A tryptophan on a β-strand of RsfS, the ribosomal silencing factor of Candidatus Kinetoplastibacterium, is the landmark of this binding site. Around it lie helical tyrosines, a hydrophobic loop and several acidic side chains. The binder is a helical miniprotein of 79 residues. All structures and binding changes described here are computed predictions, not experimental observations.

Target sequence: MCIDKLQQNIIEILEDLKSQDIVILDTKSNTILFDKMIITTSSSNRHGRAIATNLYKTKNKLNKSIKIEGVENGDWIIVDLEDIVVHIMQKDYRDLYDLESLWNK

Starting binder: MEEEIRRLFEEMREVVEEVLRDPQARREMLELLEELERRRRRMPEPDEEKLPVLRRNFLRAVRAVRRRERRRRRRRRRR

Predicted complex (target, then binder):
């Protein structure tokens, strides 16, 4: 599955679950951290976990290995989809770290 | 209080250097950490309750980058 199709599938899940403020960041081709980052805001720990769970359930459709970090706490969950990394963050944590400006130099 | 923030960032820097094996990944993560430290110094009031969350989530990001390093090495090493 190409990265654009993977991105679209992820965005559809995020929209279906009513996550807020979806931002897509493309990395430069010379970085090894990730090819693309998607950042979205969850309204609660439970909401963030629900989003992460739904992304995980689509692993067979996406034919990708998926690793999830931070689901226990839920404030900031990282879903590693190899070519795309998804950050699911509550508003306070998203504002504090401002990942958009850190990664999009 | 500033000593605790300084120790926190020094600790995170040490973890990056210990955990990440790719020099480029290490360099990129250290640059991000430096920018994060600069942002903390410019904040009008230190947000002490967020420091443990920052530490936890940064270390999780380092582990995610480490897993990406390992996957890239396996792709290049296919038999």
């Amino acid at each position: 599955m190409c990265i654009d199709k993977l991105q679209q599938n992820i965005i559809e899940i995020l929209e279906d679950l009513k996550s807020q403020d979806i931002v897509i960041l493309d990395t430069k081709s010379n970085t090894i951290l990730f090819d693309k980052m998607i950042i979205t805001t969850s309204s609660s720990n439970r909401h963030g976990r629900a989003i992460a769970t739904n992304l995980y359930k689509t692993k067979n459709k996406l034919n990708k290995s998926i690793k999830i970090e931070g689901v226990e706490n839920g404030d900031w969950i990282i879903v590693d989809l190899e070519d795309i990394v998804v950050h699911i963050m509550q508003k306070d944590y998203r504002d504090l770290y401002d990942l958009e400006s850190l990664w999009n130099k | 209080m500033e000593e605790e923030i300084r120790r926190l960032f020094e600790e995170m820097r040490e973890v990056v250097e210990e955990v990440l094996r790719d020099p480029q990944a290490r360099r990129e993560m250290l640059e991000l950490l430096e920018e994060l430290e600069r942002r903390r110094r410019r904040m009008p009031e230190p947000d002490e309750e967020k420091l443990p969350v920052l530490r936890r989530n940064f270390l999780r990001a380092v582990r995610a980058v480490r897993r990406r390093e390992r996957r890239r090495r396996r792709r290049r090493r296919r038999r």

Each variant carries swaps in the binder and is compared with the baseline, the best design so far.

## Position 50

Swapping lysine 50 to alanine, in helix 3, is predicted to be neutral. The salt bridge to target Asp92 disappears while contact with target Tyr93 survives, suggesting that the charge pair contributes little. The baseline stays.

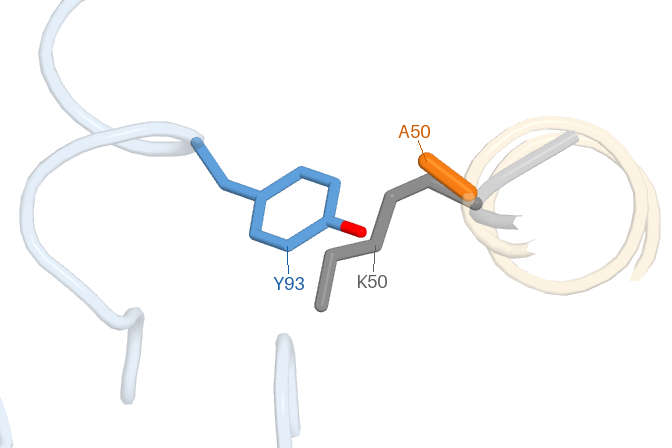
Lysine 50 to alanine near target Tyr93, with the old binder overlaid on the new pose: old side chain gray, new orange, target residues blue. In every panel, a dashed line is a polar contact in that particular model; some don't hold up in repeat predictions, and the text doesn't count them.

## Positions 39 and 67

Predicted affinity is lower with arginine 39 to leucine and arginine 67 to asparagine. In the baseline, Arg39 of helix 2 bonds to target Asp98 and Ser101, while Arg67 of helix 3 pairs with target Glu69. Losing these charges may be the cost, but the variant cannot be placed reliably and is dropped.

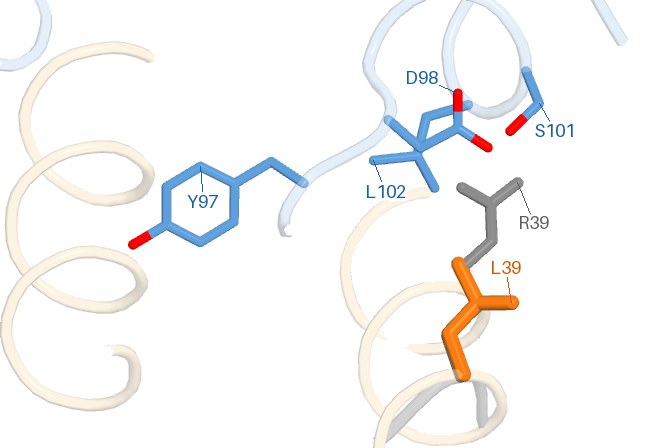
Arginine 39 to leucine, overlaid on the earlier pose, with target Tyr97, Asp98, Ser101 and Leu102.

## Positions 22, 31 and 39

Together, aspartate 22 to phenylalanine, glutamate 31 to serine and arginine 39 to methionine are expected to reduce affinity. The binder's loop residue Asp22 originally touches target Ile32, and its Glu31 has no stable partner. Methionine cannot keep the salt bridge to target Asp98, but the variant's placement is uncertain and no swap is isolated. None is kept.

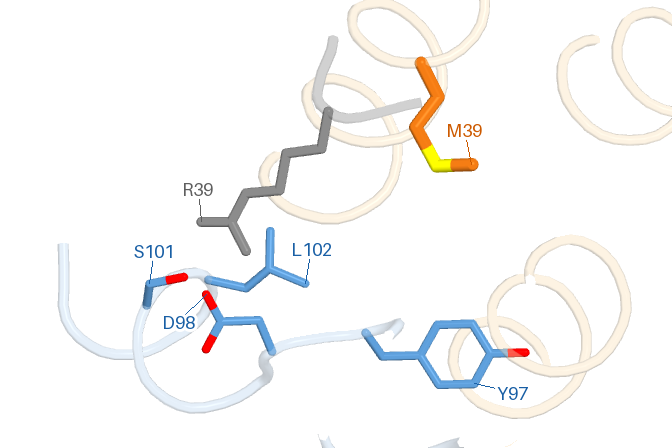
Arginine 39 to methionine, overlaid on the earlier pose, with target Asp98, Ser101 and Leu102.

## Positions 40, 65 and 72

Combining arginine 40 to phenylalanine, valine 65 to lysine and arginine 72 to histidine is predicted to be deleterious. Baseline Arg40 only grazes target Leu96, whereas Val65 rests on target Leu33 and Arg72 engages target Ile32 and Asp35. Poorer complementarity with that loop is plausible, although no dependable complex emerges. The baseline stands.

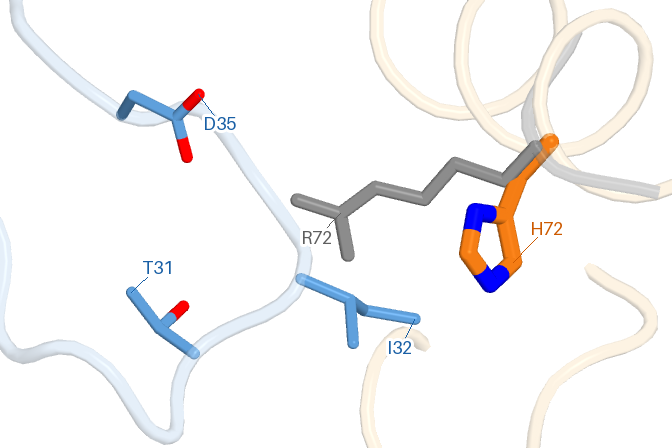
Arginine 72 to histidine, overlaid on the earlier pose, with target Thr31, Ile32 and Asp35.

## Position 53

Changing valine 53 to methionine leaves predicted affinity about level. The longer helix 3 side chain keeps target Tyr93 and reaches Asn73, Asp75 and Trp76. Contacts with target Ile32 and Leu33 are lost elsewhere, perhaps offsetting the gain. Valine stays.

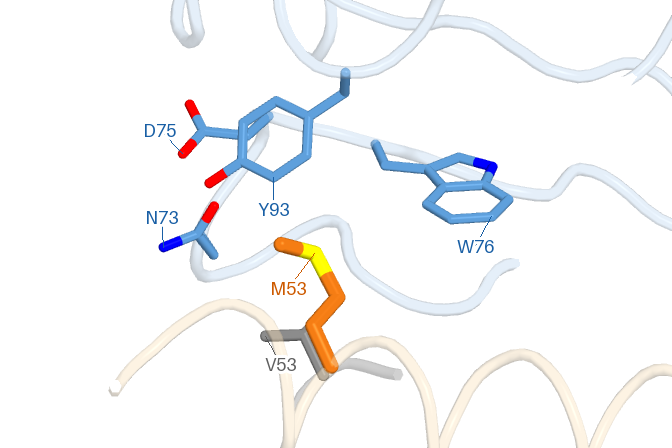
Valine 53 to methionine, old binder overlaid on the new pose, with target Asn73, Asp75, Trp76 and Tyr93.

## Positions 31 and 50

Glutamate 31 to glutamine with lysine 50 to leucine is predicted to be neutral. Binder position 31 still lacks a lasting contact, and leucine, like alanine, touches target Tyr93 without the salt bridge. That bridge again appears dispensable, and neither swap is adopted.

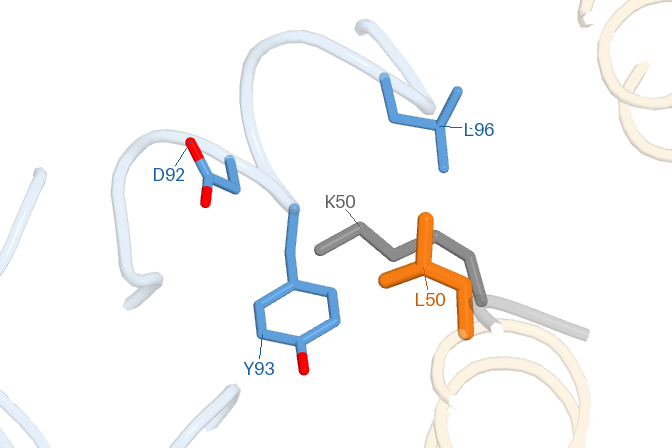
Lysine 50 to leucine, with target Asp92, Tyr93 and Leu96.

## Positions 28 and 39

With glutamate 28 to arginine and arginine 39 to isoleucine, predicted affinity is lower. Both swaps replace polar links from helix 2, to target Thr31 and Asp98 respectively. Without a trustworthy geometry, what takes their place is unknown. The variant is set aside.

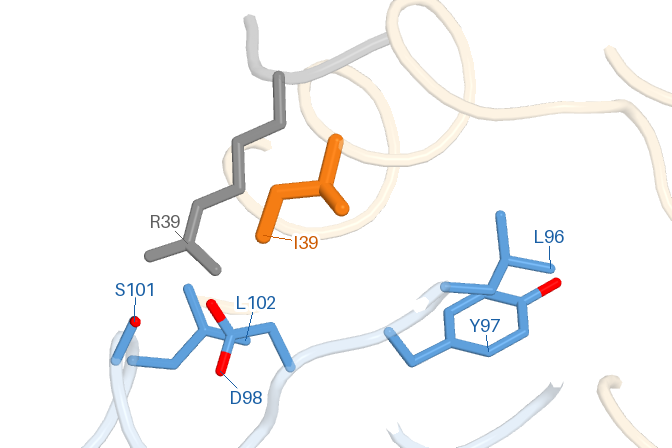
Arginine 39 to isoleucine, with target Leu96, Tyr97, Asp98, Ser101 and Leu102.

## Positions 36 and 53

Leucine 36 to asparagine plus valine 53 to isoleucine is expected to reduce affinity. The original side chains lie against target Tyr97 and Tyr93 respectively. A small polar amide may cover an aromatic ring less well than leucine, but the binding mode is unresolved and either swap could be responsible. Both are discarded.

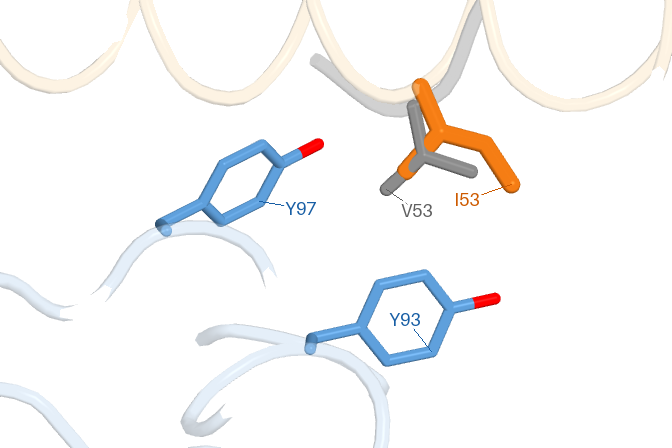
Valine 53 to isoleucine, overlaid on the earlier pose, with target Tyr93 and Tyr97.

## Position 68

Changing arginine 68 to alanine, in helix 3, makes predicted affinity much higher. Alanine still touches target Leu33 and Phe34, but gives up hydrogen bonds to the loop backbone and a salt bridge to target Asp35. The binder shifts, bringing its Glu28 to target Trp103 and its Glu31 to target Leu102. The local losses do not explain the gain, which may come from this repositioning. The variant becomes the baseline.

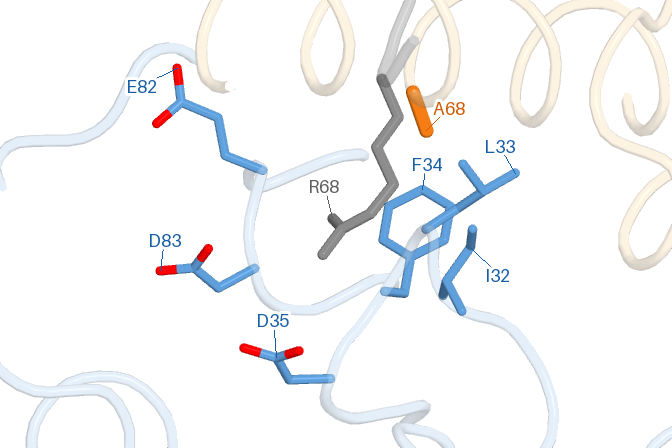
Arginine 68 to alanine, with target Ile32, Leu33, Phe34 and Asp35.

## Positions 32, 35 and 64

Leucine 32 to tyrosine, glutamate 35 to histidine and alanine 64 to isoleucine are jointly predicted to be beneficial. In helix 2, leucine touches target Tyr97 and Leu99, whereas tyrosine hydrogen-bonds to the Tyr97 backbone and spreads over Leu99, Leu102 and Trp103. Histidine replaces an unengaged acid and bonds to target Asp98. In helix 3, isoleucine extends alanine's contact with target Ile78 to Phe34, Glu69 and Asp80. Fuller packing and new hydrogen bonds could both contribute, and all three swaps are carried forward.

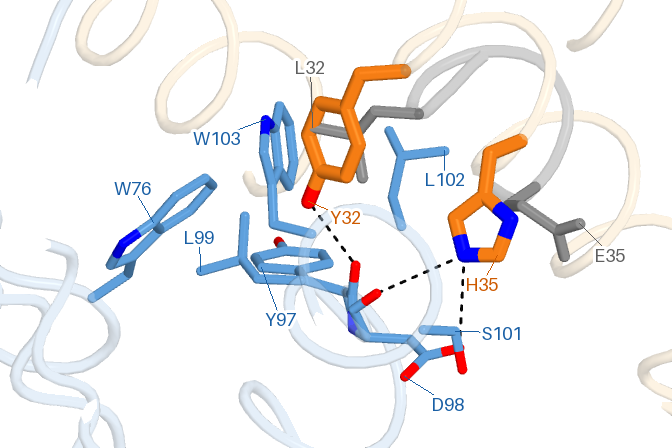
Leucine 32 to tyrosine and glutamate 35 to histidine, with target Tyr97, Asp98, Leu99, Leu102 and Trp103.

## Position 54

Swapping leucine 54 to proline is expected to reduce affinity sharply. Leucine sits against target Tyr97. Proline lacks a backbone amide hydrogen and probably distorts helix 3, though the model settles on no clear complex. Leucine is retained.

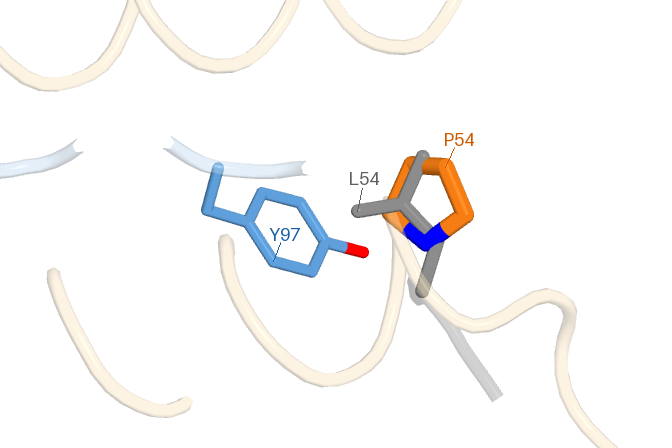
Leucine 54 to proline, with target Tyr97.

## Position 25

Predicted affinity is much lower for alanine 25 to arginine. This helix 2 alanine just brushes target Ile32 and Leu33, where a long, charged side chain may be hard to accommodate. No reliable structure confirms that reading, and the baseline is unchanged.

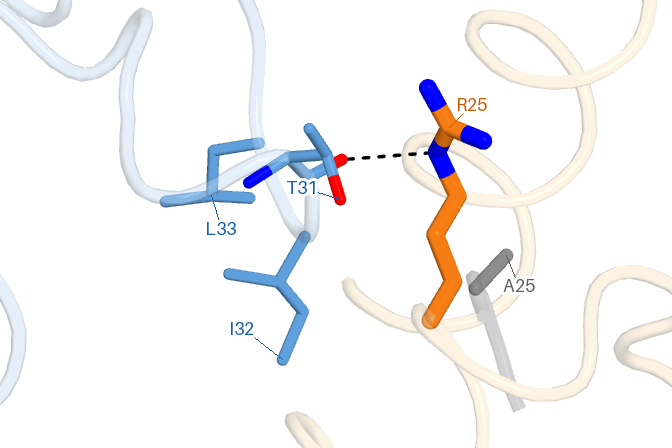
Alanine 25 to arginine, with target Thr31, Ile32 and Leu33.

## Position 24

Glutamine 24 to arginine is predicted to be neutral. Either side chain leans on target Ile32, probably through its methylene groups, so this position seems more tolerant than its helix 2 neighbour. Glutamine stays.

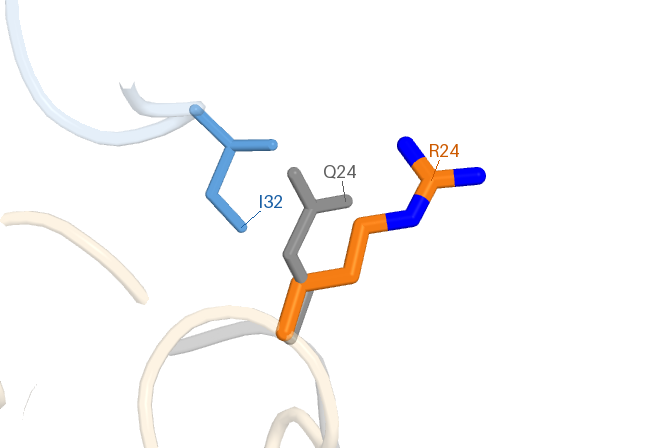
Glutamine 24 to arginine, with target Ile32.

## Position 57

Changing asparagine 57 to serine, in helix 3, is predicted to be strongly deleterious. Asparagine touches target Trp76 and Tyr97 and hydrogen-bonds to the latter, while serine keeps only Trp76. Binder Tyr32 and His35 also lose hydrogen bonds. Serine seems too short to span the two aromatics and is not kept.

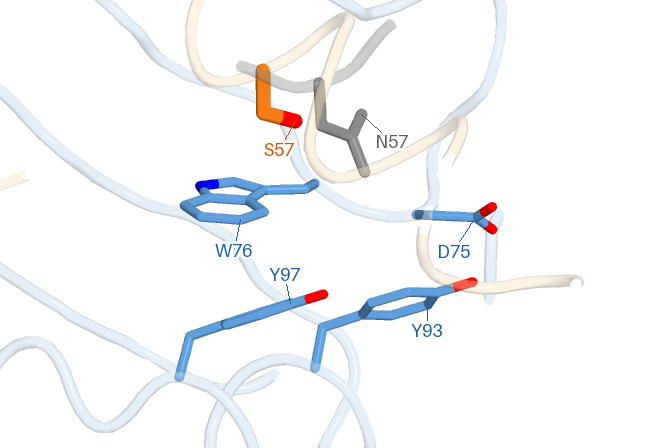
Asparagine 57 to serine, with target Asp75, Trp76, Tyr93 and Tyr97.

## Position 64

With isoleucine 64 to glutamate, predicted affinity is far lower. Contact with target Phe34 is lost, and the new carboxylate sits close to target Glu69 and Asp80. Charge repulsion and poorer hydrophobic packing are the likely causes. Isoleucine remains.

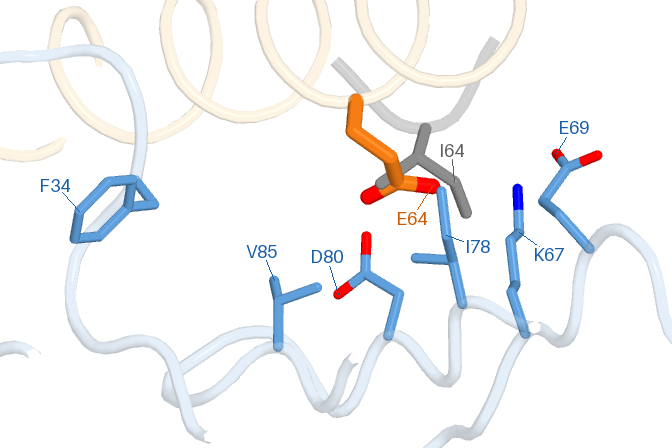
Isoleucine 64 to glutamate, with target Phe34, Glu69, Ile78 and Asp80.

## Positions 60 and 68

Arginine 60 to alanine with alanine 68 to arginine is expected to enhance affinity greatly. Position 60, in helix 3, keeps target Glu69 but releases Gly70 and Asn73. The restored Arg68 bonds to the target's Ile32 backbone and Asp35, and a shift returns binder Glu28 and Met29 to target Leu33. Since removing this same arginine was favorable earlier, its value probably depends on the surrounding sequence and pose. Neither swap can be credited alone, and both enter the baseline.

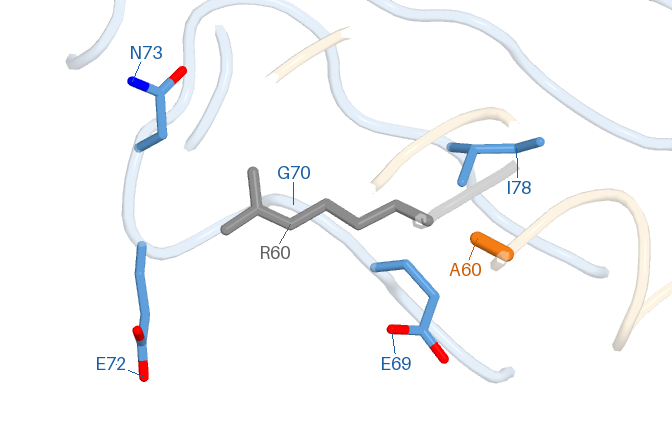
Arginine 60 to alanine, with target Glu69, Gly70, Asn73 and Ile78.

## Positions 67 and 68

Arginine 67 to histidine with arginine 68 to glutamine gives much lower predicted affinity. Histidine still touches target Lys67, and glutamine meets target Leu33 and Phe34, but the salt bridges to target Asp80 and Asp35 vanish and the binder moves. Lost charge complementarity is a reasonable explanation for the pair. Both arginines stay.

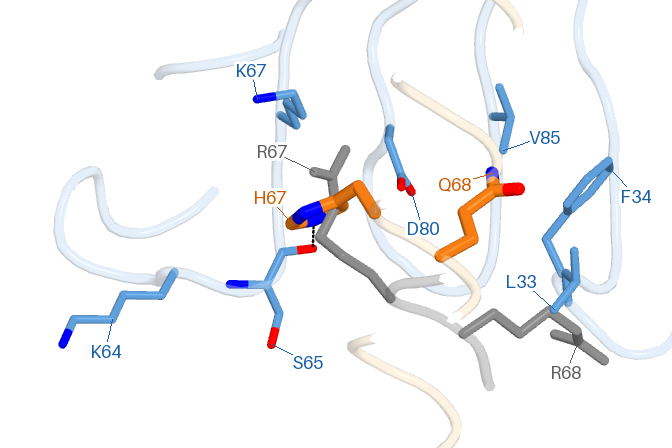
Arginine 67 to histidine and arginine 68 to glutamine, with target Leu33, Phe34, Lys67 and Asp80.

## Position 28

Swapping glutamate 28 to phenylalanine is expected to reduce affinity substantially. Glutamate hydrogen-bonds to target Thr31 and the Ile32 backbone, whereas the ring lies against target Phe34 and Trp103. Binder Gln24 and Met29 also lose their hold on the loop. Aromatic contact apparently cannot replace the polar anchor, and the swap is dropped.

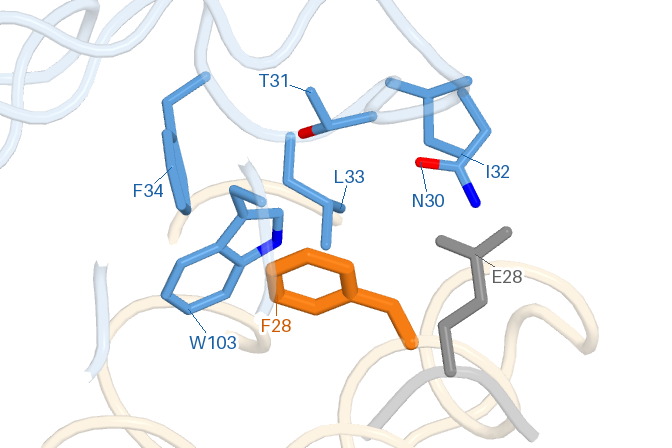
Glutamate 28 to phenylalanine, with target Thr31, Ile32, Phe34 and Trp103.

## What the site favors

The best design carries leucine 32 to tyrosine, glutamate 35 to histidine, arginine 60 to alanine and alanine 64 to isoleucine, with position 68 back at arginine. Its predicted affinity is far higher than the starting binder's, and its interface is modelled with confidence.

Final binder: MEEEIRRLFEEMREVVEEVLRDPQARREMLEYLEHLERRRRRMPEPDEEKLPVLRRNFLAAVRIVRRRERRRRRRRRRR

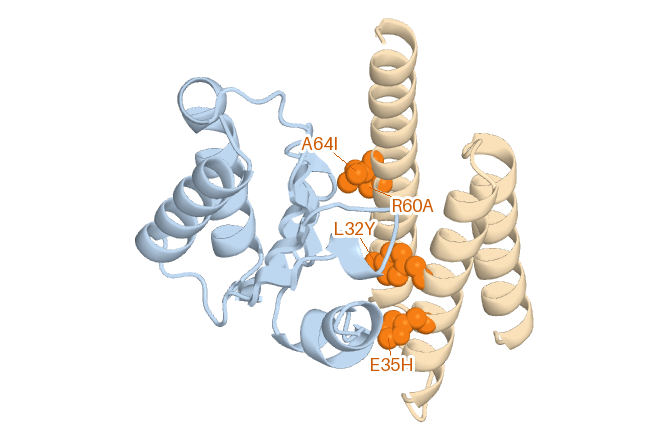
The final complex, with the target pale blue, the binder pale orange and side chains that differ from the start as orange spheres.

The predictions favor two helices with hydrophobic contacts framed by polar anchors. On helix 2, binder Tyr32 covers target Leu99, Leu102 and Trp103, His35 bonds to the target backbone, and Leu36 meets target Tyr97. Binder Glu28 holds the target's Thr31 loop, and Arg39 pairs with target Asp98. On helix 3, binder Leu54 and Asn57 engage target Trp76, Ile64 fills the patch at target Phe34 and Ile78, and Arg67 and Arg68 meet target aspartates, in the company of a small residue at position 60. Support for binder positions 32, 35, 36, 39, 60 and 67 comes only from combined swaps, and the preference at 68 appears to depend on context.

Binder positions 24, 50 and 53 tolerate some change. The predictions disfavor an acid at 64, proline at 54, arginine at 25, phenylalanine at 28, shortening Asn57 to serine, and combinations that remove Arg39 or Arg67.